Engineer: The target is a YbaB/EbfC family DNA-binding protein from Pseudonocardiaceae.

Target sequence: MAHYRDQRASALDYQRRLGEVAATATSPRRVVSVTVGGQGQVTDVSFPTGAYKRMAPAELASAILSTIAEARDKALDEAADLLAPMLPPGLDARQVMRGQADIGAVLPPEPPVVGLTEEEL

Starting binder: SYYEMYEYYYNLLKIIANHQANFLFGGDKKLDKEVEEILEKNRYKSPKKTYKKLEKLFKKYKKEQQ

Co-folded model of the target and the binder:
Amino acid sequence: MAHYRDQRASALDYQRRLGEVAATATSPRRVVSVTVGGQGQVTDVSFPTGAYKRMAPAELASAILSTIAEARDKALDEAADLLAPMLPPGLDARQVMRGQADIGAVLPPEPPVVGLTEEEL
Amino acid sequence: SYYEMYEYYYNLLKIIANHQANFLFGGDKKLDKEVEEILEKNRYKSPKKTYKKLEKLFKKYKKEQQ
């Protein structure tokens, strides 16, 4: 099966699609809106209404921080959906990206060598 | 081929580690270089052991942020 060649093409497509991820979250009352890219980077912060002008600084800071977190979670979901087809069975792409998956449990000590022994190489 | 199997796991680990580095540490250039070094140095070695080295690196960076 040409599985490894298919993975290279999939990896290039993955990288292209990851570069296109732009996930936006907007706070309640549309105070602030944040856009996050596929690698978790904040790329835009905007204030679509004038509501921020009537907020205490601490209240505004809290809304911005929570909206960034929401946008990052959306971006992570989109990136995880792109990654999932490339993962071995049994791994959750979201948990993998957050460092919460036991990836070591599903990785081989050595890649399988079909029809060969170590001595034949 | 034998080398194609190792390339598969190298690319998989590279994708995973780069994402973890970005989402956990915000794209630190020093960390990115250290991730690349581990991946290249272990390109034709155990995928399982290679990932454990990456885990150790990330644990070190997590402690430095605290």

All structures and outcomes here come from predictions, not measurements.

What does F23V do in the first trial?

Analyst: It ranks higher. In the binder's first helix, F23 lies against target G40 and L76, with a backbone hydrogen bond to R72. Valine contacts target R98 instead. A compact hydrophobic side chain may fit this spot more easily than a ring. The mutation enters the working design.

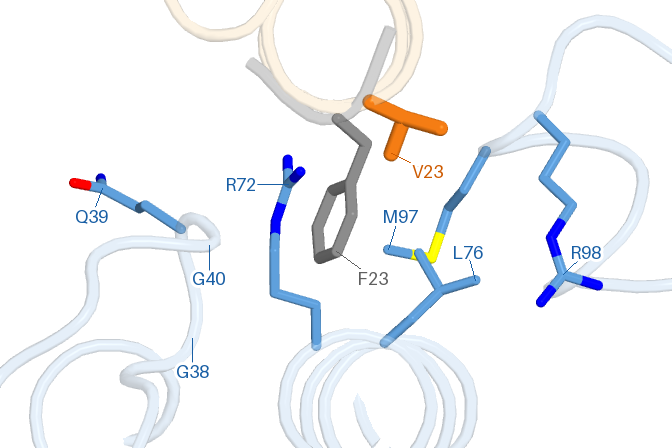
F23V near target G40, R72, L76 and R98, with the old side chain gray, the new one orange and target residues blue. Throughout, dashed lines are the polar contacts of just the one model drawn; the text counts only contacts that most of the models share.

Engineer: What about Y3W, near the start of that helix?

Analyst: It is predicted to be neutral. Tyrosine only grazes target E120, and tryptophan finds no lasting partner, so the larger ring seems to have nothing to cover. Y3 stays.

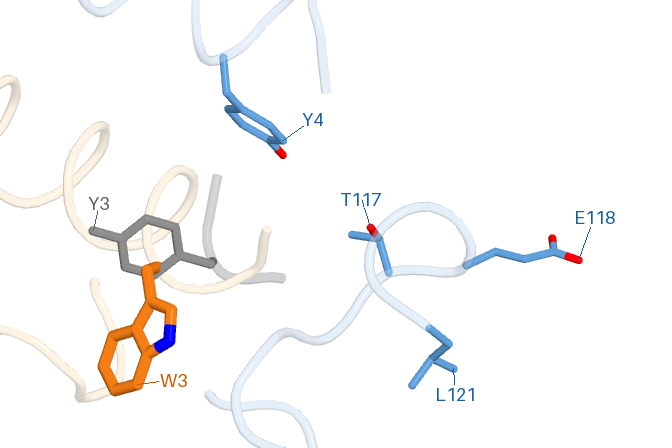
Y3W with target Y4, T117, E118 and L121.

Engineer: How does Q20L fare, farther along the helix?

Analyst: The modelled interaction gets stronger. Glutamine hydrogen-bonds to the backbone of target V96 and touches M97 and G99. Leucine gives up that bond but stays against G99. Nearby, binder H19 trades its hydrogen bond with target Y14 for one with the M97 backbone. Nonpolar contact may be worth more at position 20 than a polar bond that competes with water. Q20L joins F23V in the working design.

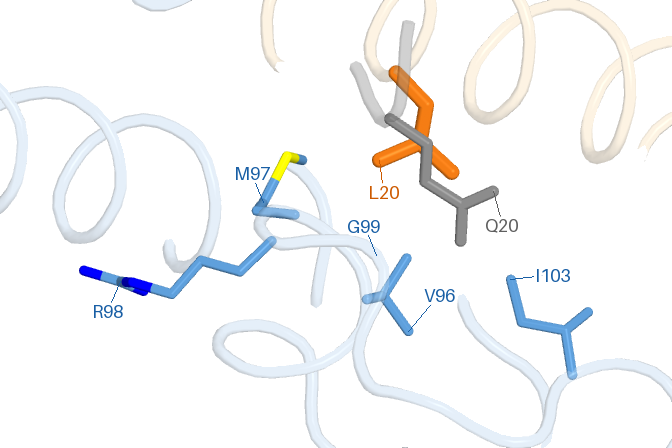
Q20L beside target V96, M97, R98 and G99.

Engineer: And N11S, also in the first helix?

Analyst: The ranking is essentially unchanged. Asparagine hydrogen-bonds to target Q7, while the shorter serine makes no steady contact. That bond appears dispensable, but removing it brings no gain, so N11 remains.

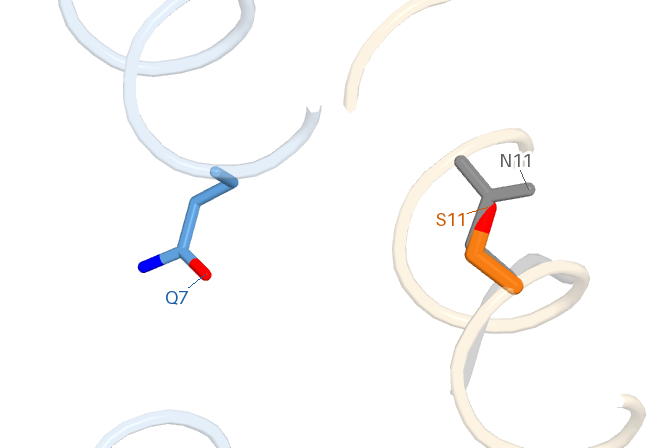
N11S next to target Q7.

Engineer: What happens with D32T, in the second helix?

Analyst: It is computed to be favorable. Neither side chain has a persistent contact with the target. Elsewhere, binder M5 gains contact with target P108, while binder H19 and K48 lose hydrogen bonds to the target backbone. These shifts don't clearly explain the gain, which may be indirect. The working design now carries F23V/Q20L/D32T.

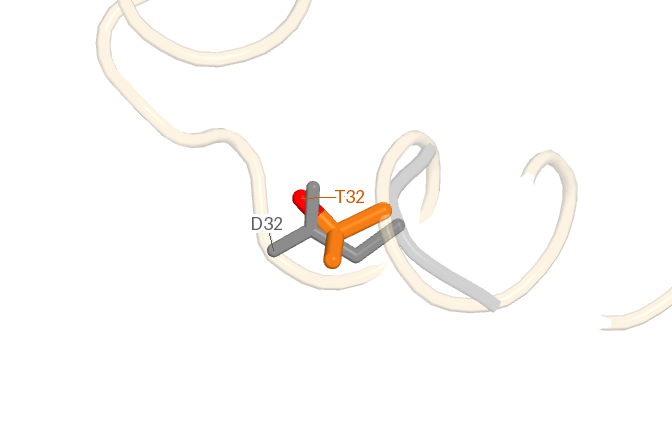
D32T, with no target residue close enough to be drawn.

Engineer: Back in the first helix, what does I15G do?

Analyst: It ranks far lower. Isoleucine rests against the ring of target Y14, and glycine has no side chain to replace that contact. Glycine also tends to destabilize helices, so both lost packing and a looser helix could contribute. I15 is kept.

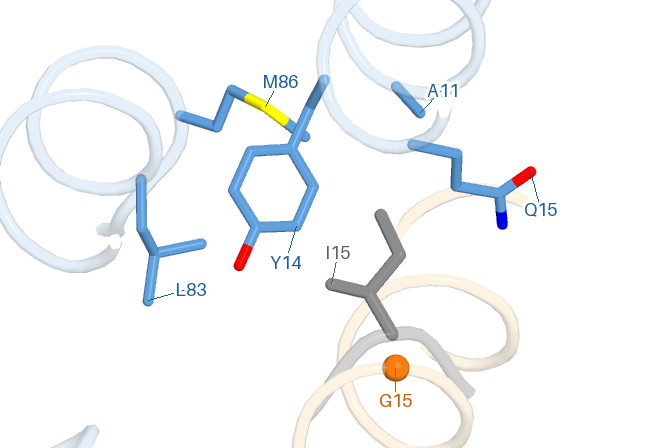
I15G facing target A11, Y14, L83 and M86.

Engineer: How about Y51W, in the third helix?

Analyst: The calculation shows no real preference. Tyrosine covers target I103, G104 and L107, and tryptophan retains I103 and L107. Binder L13 gains contact with L107, but binder I16 loses I103, and binder E55 comes near the like charge of target D102. Either ring seems to suit this hydrophobic patch, and Y51 stays.

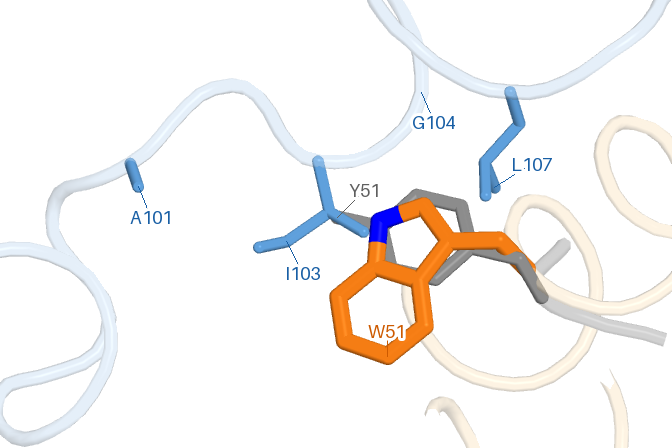
Y51W against target I103, G104 and L107.

Engineer: What comes of Y8D, in the first helix?

Analyst: The calculation strongly disfavors it. Binder Y8 lies against target Y4 and Q7 and hydrogen-bonds to the backbone of M86. Aspartate keeps only the Q7 contact. A short, charged side chain probably cannot replace the ring's broad surface or the reach of its hydroxyl, so Y8 remains.

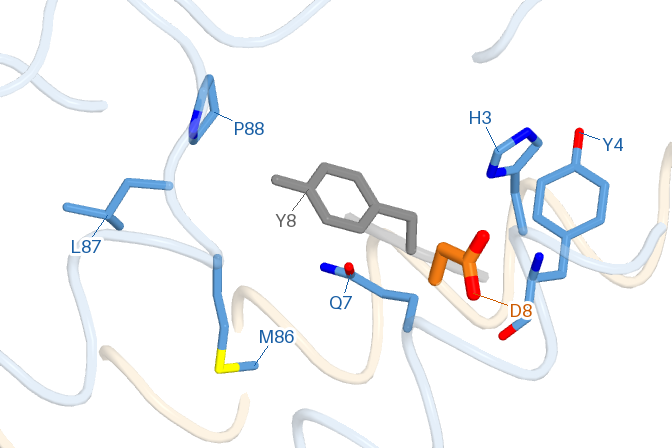
Y8D among target Y4, Q7 and M86.

Engineer: And Y8E at the same position?

Analyst: It is predicted to be deleterious, though less severely than aspartate. Glutamate keeps contact with target Y4 as well as Q7, which may explain the milder penalty. It still loses tyrosine's ring and the hydrogen bond to M86, and the working design keeps Y8.

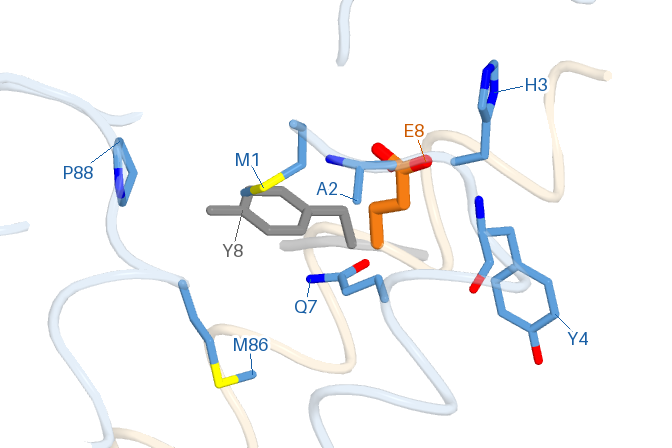
Y8E with target Y4, Q7, M86 and P88.

Engineer: What about L12N, one turn along?

Analyst: The modelled interaction gets much weaker. Both leucine and asparagine touch target P88, but a polar amide is probably a poor partner for proline's nonpolar ring. Binder Y8 also loses its hydrogen bond to target M86, suggesting a disturbance beyond the mutated site. L12 is retained.

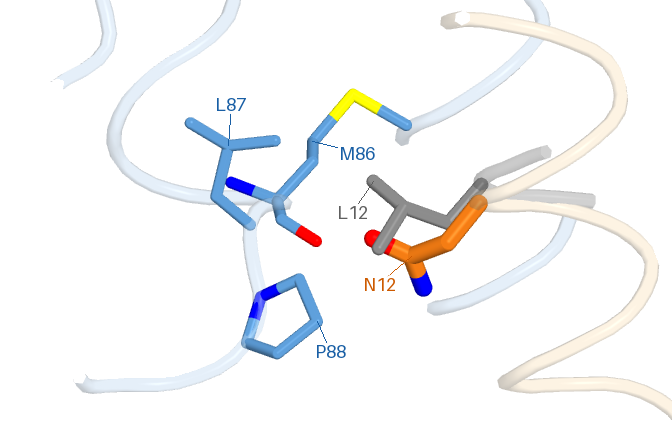
L12N beside target M86, L87 and P88.

Engineer: What does Y3F do?

Analyst: It ranks about level with the working design. Neither ring has a steady contact with the target, so removing the hydroxyl appears to cost nothing. As with tryptophan, there is no gain, and Y3 stays.

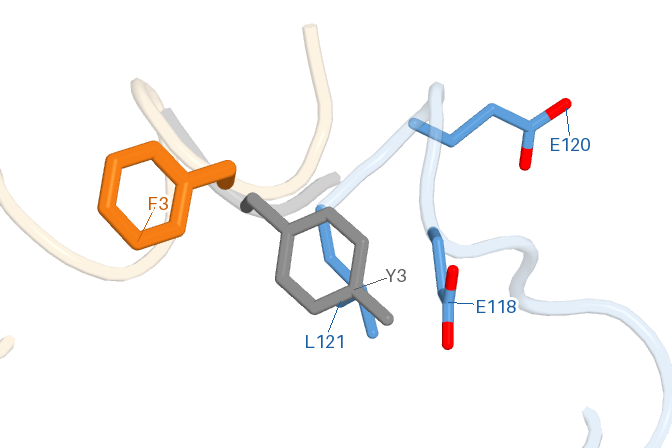
Y3F with target E118, E120 and L121.

Engineer: And E4D, next door?

Analyst: The predicted effect is neutral. Glutamate only brushes target Y4, and aspartate brushes Y4 and M1. Binder Y2 loses contact with target P111 at no evident cost. Shortening this peripheral acid seems to matter little, and E4 is kept.

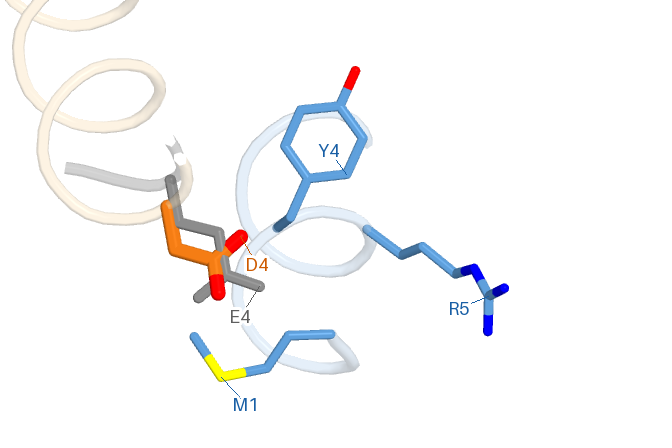
E4D near target M1, Y4 and R5.

Engineer: How does L24N fare, toward the other end of that helix?

Analyst: It is computed to be very unfavorable. Leucine and asparagine both make only glancing contact with target R72 and R98, so direct contacts don't explain such a drop. Leucine's hydrophobicity and preference for helices may help hold this end of the binder in shape. L24 remains.

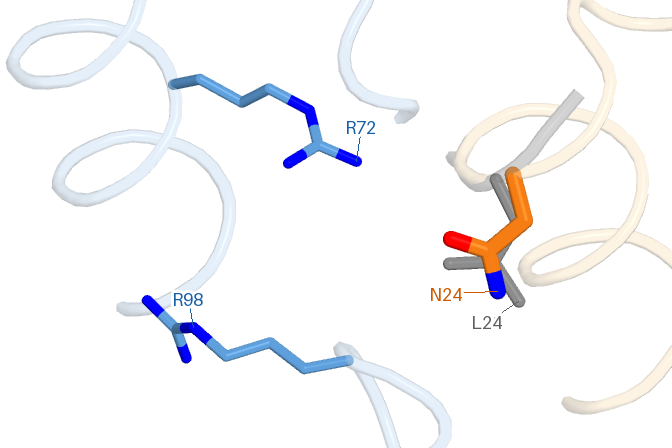
L24N near target R72 and R98.

Engineer: What about L24I?

Analyst: It ranks lower, though not as low as asparagine. Isoleucine skims target R98 and G99, where leucine skims R72 and R98. Staying hydrophobic may limit the damage, while branching close to the backbone suits a helix less well. The working design keeps leucine.

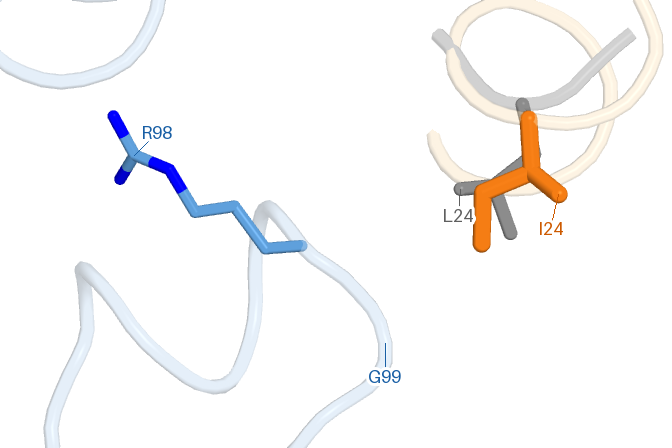
L24I beside target R98 and G99.

Engineer: What is the outcome of H19F, in the same helix?

Analyst: It is predicted to be strongly deleterious. Histidine rests against target M97, whereas phenylalanine also reaches L18, Q39, L76 and A79. The extra contacts don't account for the loss. The larger, nonpolar ring may crowd the site or shift the helix, since binder Y2 and M5 lose contact with target P111 and P108, respectively. H19 stays.

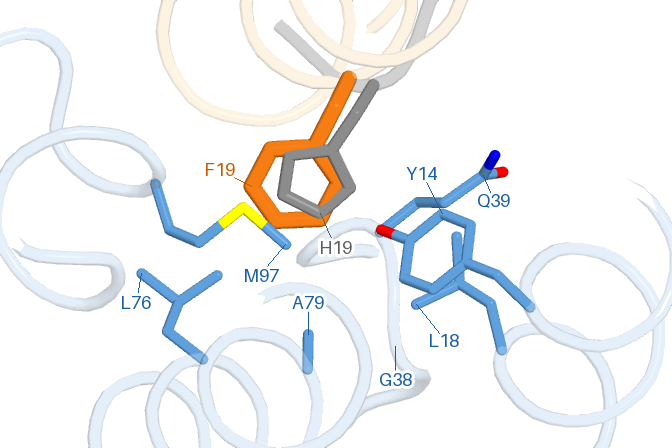
H19F among target L18, Q39, L76, A79 and M97.

Engineer: And L20V?

Analyst: The calculation disfavors it by a wide margin. Leucine lies against target R98 and G99, while valine scarcely reaches G99. Taken with the glutamine result, this suggests that position 20 needs length as well as nonpolar character. L20 is kept.

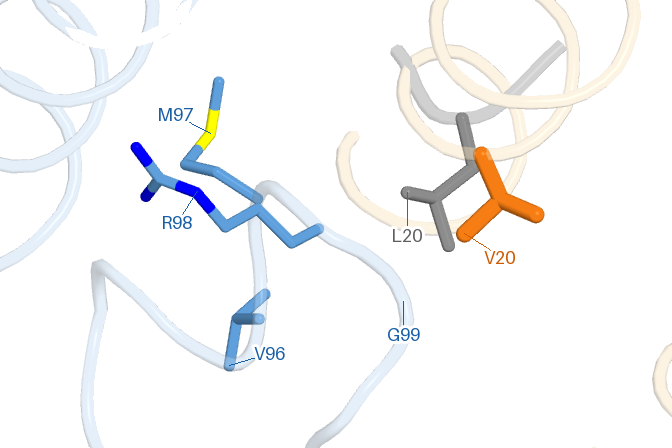
L20V facing target M97, R98 and G99.

Engineer: Which design comes out best overall?

Analyst: The one carrying F23V/Q20L/D32T. It ranks far higher than the starting binder, and its interface is predicted with confidence.

Final binder: SYYEMYEYYYNLLKIIANHLANVLFGGDKKLTKEVEEILEKNRYKSPKKTYKKLEKLFKKYKKEQQ

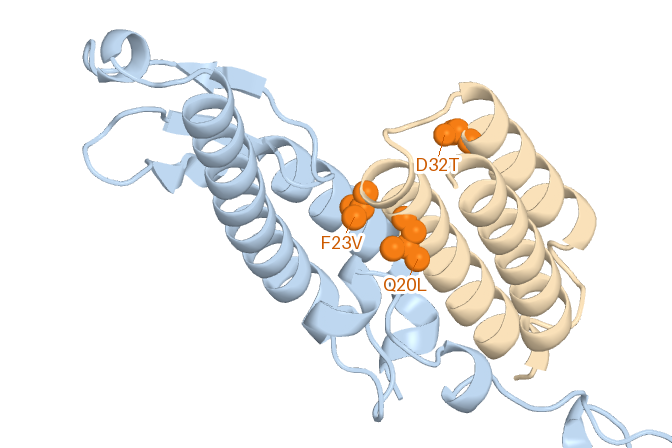
The whole final complex, with the target pale blue, the binder pale orange and the side chains that differ from the start as orange spheres.

Engineer: What does this target want from a binder?

Analyst: The predictions favor a largely hydrophobic face along the first helix. Binder Y8 meets target Y4 and Q7 and hydrogen-bonds to the M86 backbone, binder L12 covers target P88, and binder I15 meets target Y14. Farther along, they favor histidine at 19 against target M97, leucine at 20 reaching target R98 and G99, and a compact valine at 23. In the final model, that valine touches target Q39 and L76 and makes a backbone hydrogen bond to R72.

Leucine at 24 and threonine at 32 are also favored, for reasons the contacts leave unclear. In the third helix, tyrosine or tryptophan at 51 suits target I103 and L107. Binder positions 3, 4 and 11 tolerate the mutations tried.

The predictions argue against acids at 8, asparagine at 12 or 24, isoleucine at 24, glycine at 15, valine at 20 and phenylalanine at 19 or 23. They appear to reward a side chain that fits its site over one that simply touches more of the target.